# Side-chain swaps in an antibody Fv against the chaperone Tir

The target is the molecular chaperone Tir from Burkholderiales, possibly a single domain of it: MSRSRFIELTNDFCELAHVDQPELMVQGNAIAVDGVDFFVQYDEELSPDHLIVYCDFGEPPPARRLEAYQALLEANMLIYAANSPAFMLGPDQRVVFGYQCRLNEVRAPELMNIFLNLAEQARDWRTDHFLGD

The starting Fv, with its heavy chain (HC) and light chain (LC) each numbered sequentially: VH: QVQLTESGPGLVAPSQSLSITCTVSGFEDDDDYSHWVRQPPGKGLEWLVVIVDETEIYYNSALKSRLSISKDNSKSQVFLKMNSLQTDDTAMYYCARGSDMAYWGQGTTLTVSS VL: DIELTQSPATLSVTPGDSVSLSCRASQSVFFFVHWYQQKSHESPRLLIKYVLILRSGIPSRFSGSGSGTDFTLSINSVETEDFGMYFCQQDKNYPTTFGGGTKLEIK

Predicted starting complex, target first:
């Protein structure tokens, strides 16, 4: 049903985005798209109609950590909207951006565009050396 | 095995209404897209309507005033109603399933003639 | 509405030939294009979804390419069972629309 839709979306997405191991994405493991790491969260029991795309934005250099966190929190204030996307601090001090999709409203080309746009944003933040690999 | 079967009246007089039913056997997914598409004799395909659930329905805008669609998941059926039939509504009527229309029925012919 | 123009209208070939069928959209549809085959007295059959994803069970001699407004269905070494009508469809915007079709026939 909803899990079946998630699996179909994931398989079609991986074909379009040239991801060789769609099972990793289905399991919530990291995959690389356009040079940037992603993972998705789908929990049929808690939120059967939604998935969350997580994009790894990198890690701030230790000397600029406070500056980076301030900028990320300020960015959150600007992007806070109906879907509630957000920058978050993951384990090992990795910055992660979360983006929620309704499973019945996103198709594989739209999901690919979301991944590509997030990958571009992640590279932009890394290019100024504000967030590192 | 997913199979789709259309059933309808075959022959209808002008100005009457069409009611046709798509029955899904081999049940896979109640929340999948269900479409109606028609094909006049010797012509191309015309998409009519899609239903996902009772609140998510999209109609061909040229035909919207004459169409309604509903479904009964307990019977695995999708229903198309079309009002004010005219002779140019004569066509093969198909139901199809999936956002990519991966599954099609065999079609049911409607002839609108006096 | 988004208009799809298929060309040529008819393509006459000998089995073993390789062919390309064109579909052009009146505005960008990104990757939201599907291809269908319809043989005489049969329902349409989905061949390719989202421009390039071959449906399970469709022979690998079929392939798709393009993006935006220009799309191509290719058949490498046409077989006798491939003759029939081919339709493209866009589903980026409602109403979803079909092209007028290309008839692939034996020379």
């Amino acid at each position: 049903m909803s899990r079946s839709r998630f699996i179909e979306l994931t398989n079609d997405f991986c074909e379009l985005a040239h991801v060789d191991q769609p099972e990793l994405m289905v399991q919530g493991n990291a995959i690389a798209v356009d040079g940037v790491d992603f993972f998705v969260q789908y929990d049929e029991e808690l939120s059967p109609d939604h998935l969350i795309v997580y994009c790894d934005f990198g890690e701030p250099p230790p000397a600029r950590r406070l500056e980076a966190y301030q900028a990320l929190l300020e960015a959150n204030m600007l992007i806070y909207a109906a879907n509630s996307p957000a920058f978050m601090l993951g384990p090992d001090q990795r910055v992660v951006f979360g983006y929620q999709c309704r499973l019945n409203e996103v198709r594989a080309p739209e999901l690919m565009n979301i991944f590509l746009n997030l990958a571009e944003q992640a590279r932009d933040w890394r290019t100024d050396h504000f967030l590192g690999d | 095995q997913v199979q789709l079967t259309e059933s309808g009246p075959g022959l209808v007089a002008p100005s009457q209404s069409l009611s046709i039913t798509c029955t899904v056997s081999g049940f896979e997914d109640d929340d999948d897209y269900s479409h109606w598409v028609r094909q006049p004799p010797g012509k191309g395909l015309e998409w009519l309507v899609v239903i996902v659930d009772e609140t998510e329905i999209y109609y061909n805008s040229a035909l919207k005033s004459r169409l309604s669609i509903s479904k009964d998941n307990s019977k695995s059926q999708v229903f198309l109603k079309m009002n004010s039939l005219q002779t140019d509504d004569t066509a093969m009527y198909y139901c199809a399933r999936g956002s990519d229309m991966a599954y099609w029925g065999q079609g049911t012919t409607l002839t609108v003639s006096s | 509405d988004i208009e799809l123009t298929q060309s040529p209208a008819t393509l006459s070939v000998t089995p073993g030939d390789s062919v390309s069928l064109s579909c052009r959209a009146s505005q960008s549809v990104f990757f939201f294009v599907h291809w269908y085959q319809q043989k005489s007295h049969e329902s349409p059959r989905l061949l390719i979804k989202y421009v390039l994803i071959l449906r399970s069970g469709i022979p690998s001699r079929f392939s798709g390419s393009g993006s935006g407004t220009d799309f191509t269905l290719s058949i490498n070494s046409v077989e006798t069972e491939d003759f029939g009508m081919y339709f493209c469809q866009q589903d980026k915007n409602y109403p979803t629309t079909f092209g007028g079709g290309t008839k692939l026939e034996i020379k």

All structures and binding outcomes here are computed predictions, and none comes from an assay.

## Trial 1: LC F31Q, L52S and I53L

LC Phe31 rests on target Pro109 and Met112, LC Leu52 on target Leu16, and LC Ile53 on target Asp12, Glu15 and Leu16. Predicted affinity goes up, and this variant becomes the parent sequence.

Leu53 keeps all three helical neighbours, Gln31 keeps only Pro109, and Ser52 has no steady partner. LC Tyr50 trades target Leu16 for Arg107, and HC Asp29 gains a hydrogen bond to target Ser4. Hydrophobic bulk at LC 31 and 52 seems dispensable.

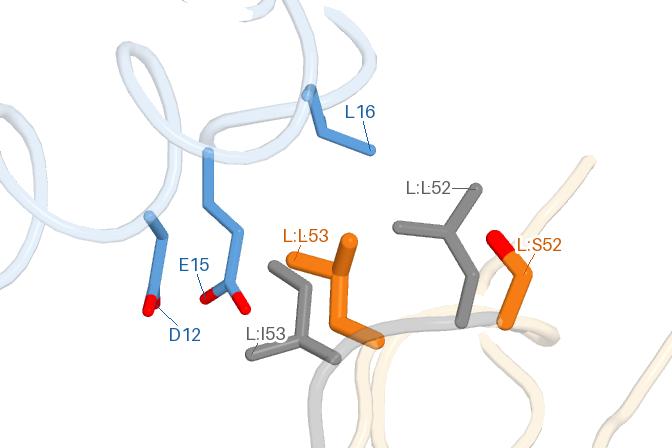
LC I53L and L52S beside target Asp12, Glu15 and Leu16, with old side chains gray, new ones orange and target residues blue. Only one of the repeated predictions is pictured each time, with dashes for its possible hydrogen bonds; some don't hold up in repeat predictions, and the text doesn't count them.

## Trial 2: HC D29E, LC F30Y and L54I

HC Asp29 hydrogen-bonds to target Ser2 and Ser4, LC Phe30 lies against target Pro109, and LC Leu54 grazes target Glu15. What these swaps do, basically, is reduce predicted binding, so they are dropped.

Glu29 merely brushes Ser4, Tyr30 loses steady contact, and Ile54 stays marginal. Glutamate's extra methylene may misplace the carboxylate.

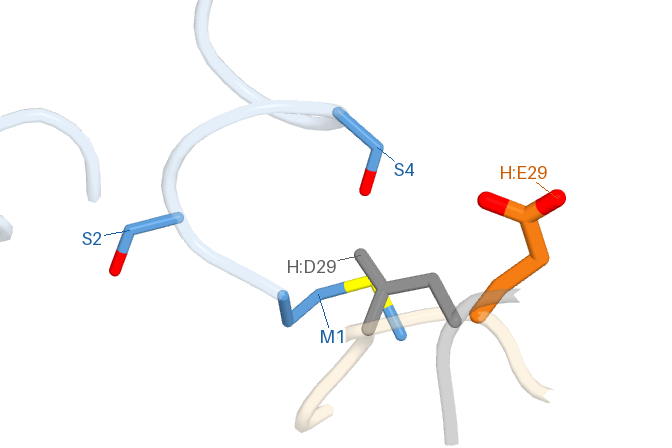
HC D29E beside target Met1, Ser2 and Ser4.

## Trial 3: HC D31Y and LC F32I

HC Asp31 has no steady partner, while LC Phe32 covers target Arg107, Pro109 and Glu110. Once the swaps are introduced, the modelled interaction strengthens, and both join the parent sequence.

Ile32 covers the same patch, so a ring appears unnecessary. Tyr31 makes no steady contact, but neighbouring HC Asp32 now meets target Met1 and hydrogen-bonds to Ser2, backbone included. That grip may outweigh two losses: HC Asp29's bond to target Ser4 and LC Asp91's salt bridge to target Arg107.

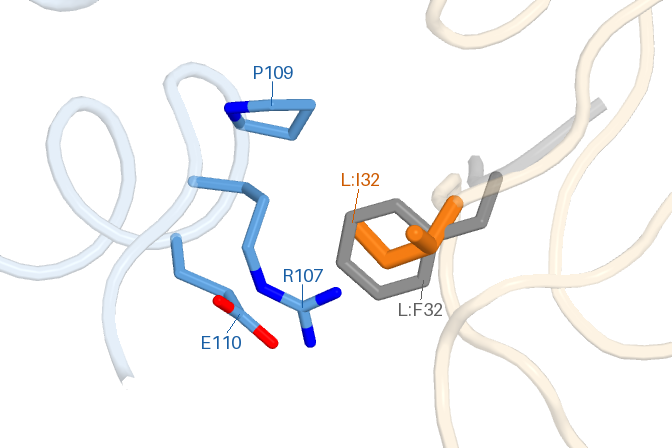
LC F32I beside target Arg107, Pro109 and Glu110.

## Trial 4: HC Y31D and S99D

HC Tyr31 lacks a steady contact, and HC Ser99 hydrogen-bonds to target Arg5 and Glu8. Predicted affinity goes down, and the parent sequence stands.

Asp99 only skims target Arg5 and Arg107, Asp31 skims target Met1 and Ser2, and HC Asp32 releases that N-terminus. A hydroxyl, able to donate and accept hydrogen bonds, probably suits a spot between opposite charges better than an acid.

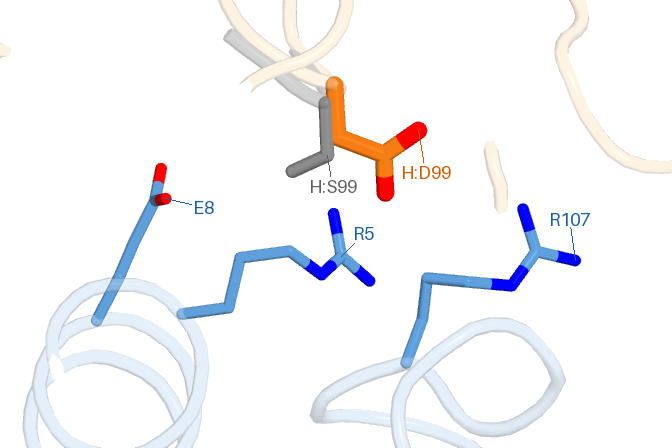
HC S99D beside target Arg5, Glu8 and Arg107.

## Trial 5: HC D30W and D53G, LC F30L

HC Asp30 sits near target Glu8. HC Asp53 hydrogen-bonds to the target's Met1 backbone, close to its Asp49, and LC Phe30 contacts target Pro109, Glu110 and Asn113. What the trio does is lower computed binding, and it is discarded.

Trp30 and Gly53 find no steady partners, and Leu30 scarcely reaches Glu110 and Asn113. Removing two like-charge pairings apparently cannot repay the lost contacts.

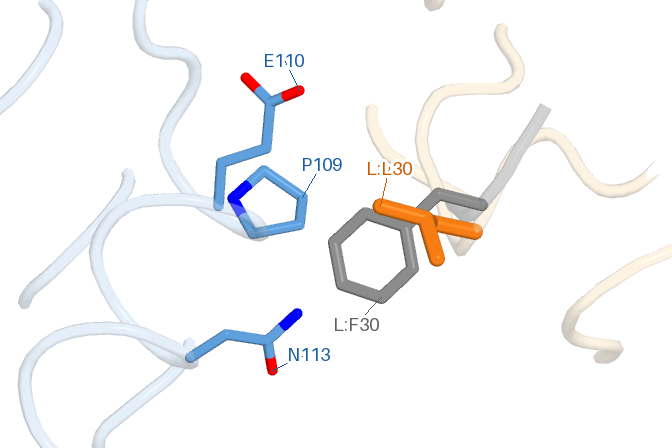
LC F30L beside target Pro109, Glu110 and Asn113.

## Trial 6: LC Y50T and L53Y

LC Tyr50 nestles against target Asp12, Arg107, Ala108 and Pro109, and LC Leu53 against target Asp12, Glu15 and Leu16. Once both are replaced, the predicted interaction weakens sharply, so the parent sequence stays.

No reliable pose emerges. Threonine is plausibly too short to span the two target segments, and Tyr53 may crowd the helix.

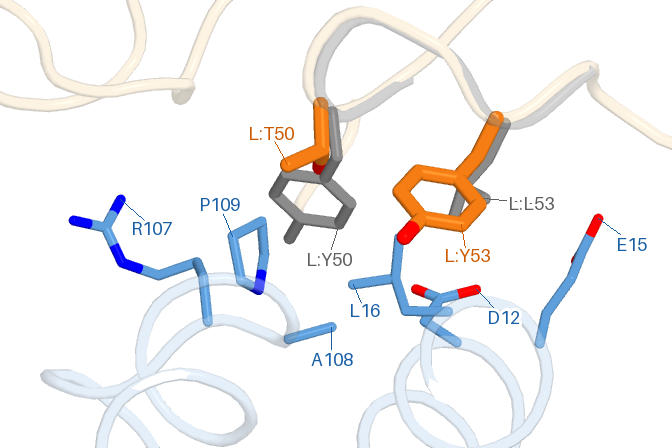
LC Y50T and L53Y overlaid on the parent pose, near target Asp12, Leu16, Arg107 and Pro109.

## Trial 7: HC Y31D, E56N and S99D

HC Glu56 salt-bridges target Arg102 and hydrogen-bonds to Asn104. HC Ser99 links target Arg5 and Glu8, while HC Tyr31 has no steady partner. The affinity prediction points down, and nothing is kept.

Asp99 now salt-bridges Arg5 and Asp31 contacts target Met1, but Asn56 hardly reaches Asn104 and HC Asp32 again lets go. The new ion pair seems too little compensation.

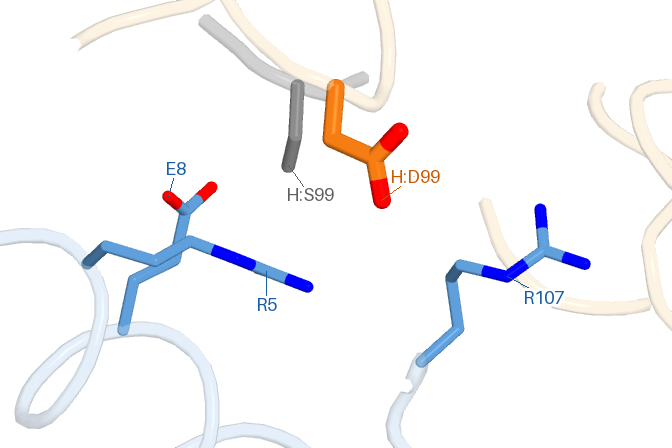
HC S99D among target Arg5, Glu8 and Arg107.

## Trial 8: HC Y33V, LC K49R and D91E

HC Tyr33 touches target Met1 and hydrogen-bonds to Asn104. LC Lys49 salt-bridges target Asp12, and LC Asp91 makes a backbone hydrogen bond to target Arg107. What these swaps do is cut predicted binding steeply, and they are dropped.

Arg49 pairs with target Glu15 as well as Asp12, and Glu91 keeps the backbone bond. Val33 and HC Asp32 lose their contacts, making the HC side the likelier cause.

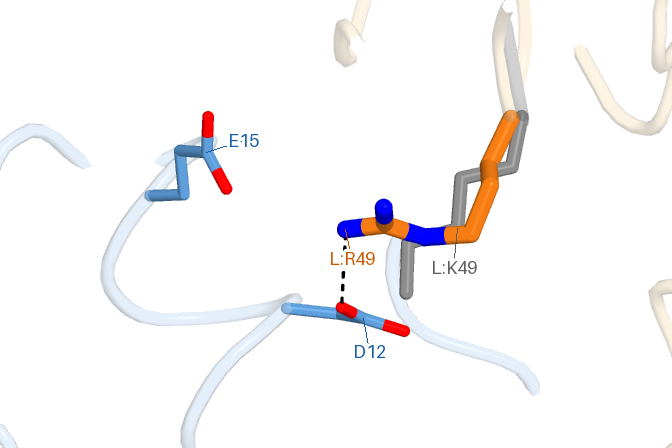
LC K49R beside target Asp12 and Glu15.

## Trial 9: HC Y33E and E56W, LC I32L

HC Tyr33 and Glu56 share target Asn104 and reach its Met1 and Arg102, respectively. LC Ile32 covers target Arg107, Pro109 and Glu110. Once the swaps are in, the modelled interaction weakens greatly, leaving the parent sequence unchanged.

Glu33 pairs with target Arg5 instead, Trp56 only grazes Asn104, Leu32 loses Glu110, and HC Asp32 releases the target's N-terminus. Again, new salt bridges apparently cannot replace the original network.

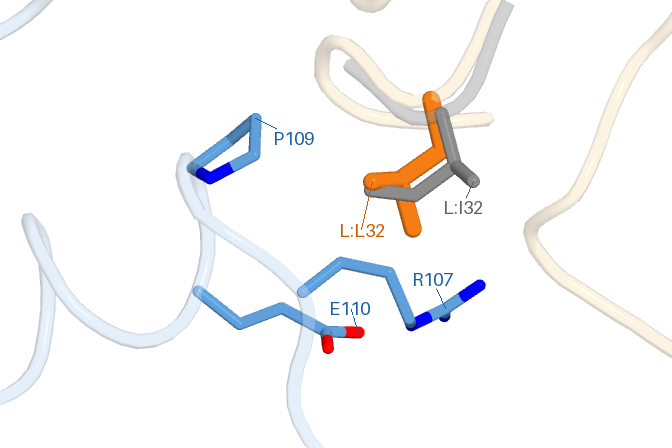
LC I32L beside target Arg107, Pro109 and Glu110.

## Trial 10: HC V52L and LC Y94H

HC Val52 brushes target Met1 and Asn104, and LC Tyr94 has no steady contact. Predicted affinity falls, and neither swap is kept.

Leu52 brushes only Asn104, and His94 remains unengaged. HC Asp32 leaves target Met1 and Ser2 for Arg5, which may matter, but the swapped residues' own contacts explain little.

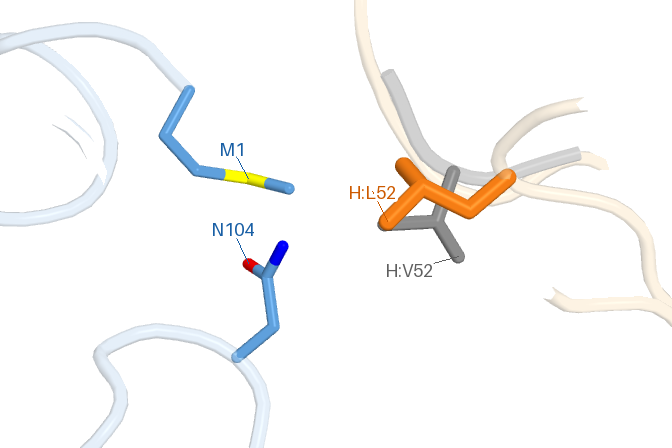
HC V52L beside target Met1 and Asn104.

## Trial 11: HC D32S and LC L53Y

HC Asp32 holds target Met1 and Ser2, while LC Leu53 lies along target Asp12, Glu15 and Leu16. What this pair does, basically, is reduce expected binding severely, so it is set aside.

The pose shifts. Ser32 hydrogen-bonds to target Glu8, Tyr53 retains only Leu16, and HC Tyr33 loses target Met1 and Asn104. HC Tyr31 settles onto target Arg3, Ser4 and Ile7, seemingly a poor exchange.

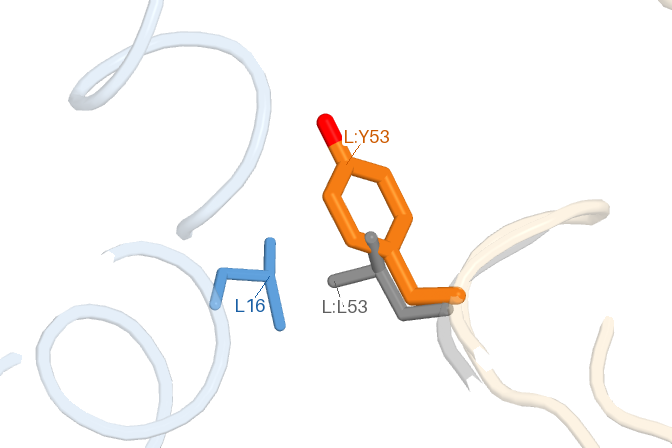
LC L53Y beside target Leu16, with the parent overlaid on the new pose.

## Trial 12: LC Y50L and L54F

LC Tyr50 bridges target Asp12 and the Arg107–Pro109 stretch, while LC Leu54 just reaches target Glu15. Once they are swapped, the computed interaction weakens drastically, and the parent sequence stays.

There is no trustworthy pose to inspect. Hydrophobicity alone may be insufficient at LC 50, though Phe54 could contribute.

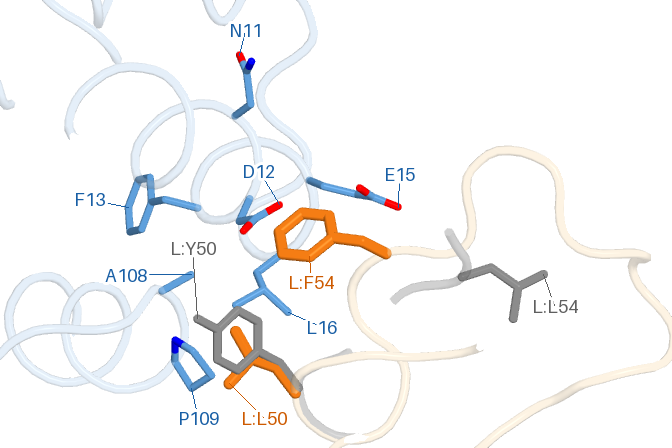
LC Y50L and L54F overlaid on the parent pose, near target Asp12, Glu15, Leu16 and Pro109.

## Trial 13: HC D32K, LC Y50L and D91E

HC Asp32 grips the target's N-terminus, LC Tyr50 spans target Asp12 and Arg107–Pro109, and LC Asp91 has its backbone bond to target Arg107. Predicted affinity is far down, and the swaps are dropped.

The Fv again cannot be placed reliably. Losing Tyr50 is the recurring suspect, and lysine near the target's amino terminus and Arg5 could add repulsion.

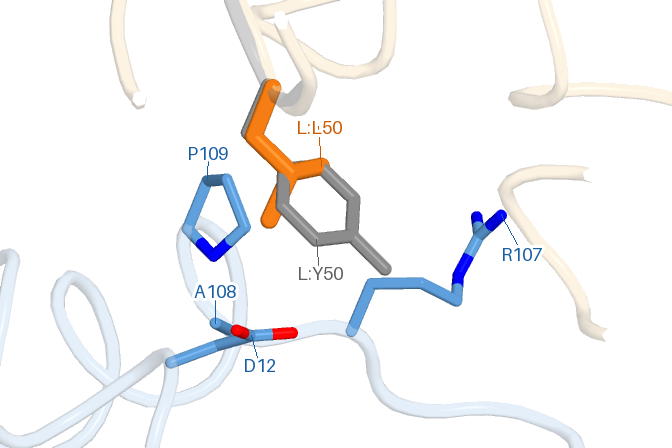
LC Y50L overlaid on the parent pose, near target Asp12, Arg107, Ala108 and Pro109.

## Trial 14: HC D32Y, LC F30E and I32Y

HC Asp32 holds target Met1 and Ser2, while LC Phe30 and Ile32 share the patch around target Pro109 and Glu110. What these swaps do is lower predicted binding greatly, so none carries forward.

LC Tyr32 keeps the packing and adds a hydrogen bond to Glu110, but HC Tyr32 and LC Glu30 have no steady contacts. The target's Met1 also loses its hydrogen bond to HC Asp53. These losses probably dominate, and Glu110 may repel Glu30.

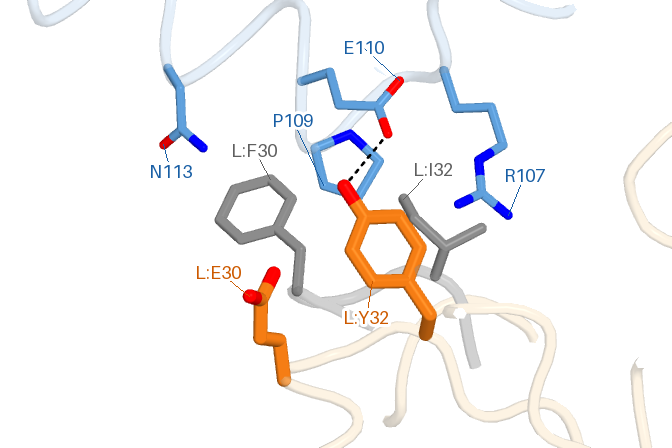
LC I32Y and F30E beside target Arg107, Pro109, Glu110 and Asn113.

## Trial 15: LC Y50G and L53E

LC Tyr50 and Leu53 both touch target Asp12, extending to its Arg107–Pro109 and Glu15–Leu16 stretches, respectively. Once the swaps are introduced, the predicted interaction weakens sharply, and the parent sequence stands.

No dependable pose results. Glycine presumably leaves a gap, while Glu53 would face two target acids.

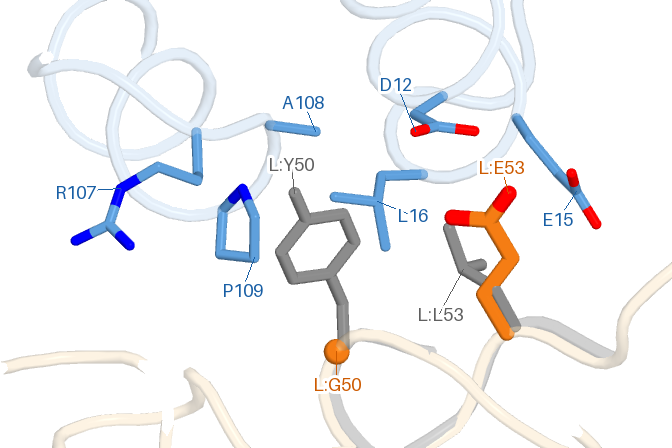
LC Y50G and L53E overlaid on the parent pose, near target Asp12, Glu15, Arg107 and Pro109.

## What Tir wants from a binder

The best design carries HC D31Y with LC F31Q, F32I, L52S and I53L, and is predicted to bind far better than the start, with a confidently modelled interface: VH: QVQLTESGPGLVAPSQSLSITCTVSGFEDDYDYSHWVRQPPGKGLEWLVVIVDETEIYYNSALKSRLSISKDNSKSQVFLKMNSLQTDDTAMYYCARGSDMAYWGQGTTLTVSS VL: DIELTQSPATLSVTPGDSVSLSCRASQSVFQIVHWYQQKSHESPRLLIKYVSLLRSGIPSRFSGSGSGTDFTLSINSVETEDFGMYFCQQDKNYPTTFGGGTKLEIK

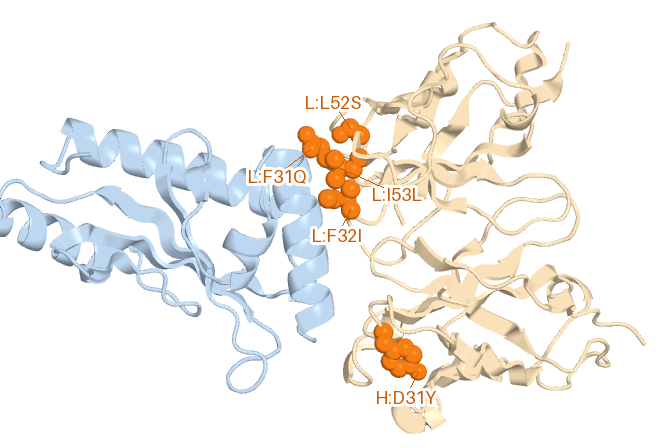
The final complex, with the target pale blue, the binder pale orange and side chains changed from the start as orange spheres.

No swap is tested alone, so each preference is an inference. On the LC, the predictions favor Tyr50 between target Asp12 and Arg107–Pro109, since every variant lacking it loses a reliable pose. They also favor aliphatic Leu53 and basic Lys49 against the target's Asp12 helix, and hydrophobic Phe30 and Ile32 around target Pro109.

On the HC, they favor Asp32, Tyr33 and Asp53 around the target's N-terminus, acidic Glu56 facing target Arg102, and the small hydroxyl of Ser99 between target Arg5 and Glu8.

They disfavor variants with tyrosine or an acid at LC 53, aspartate at HC 99, or extra salt bridges gained at the expense of the N-terminal hydrogen bonds.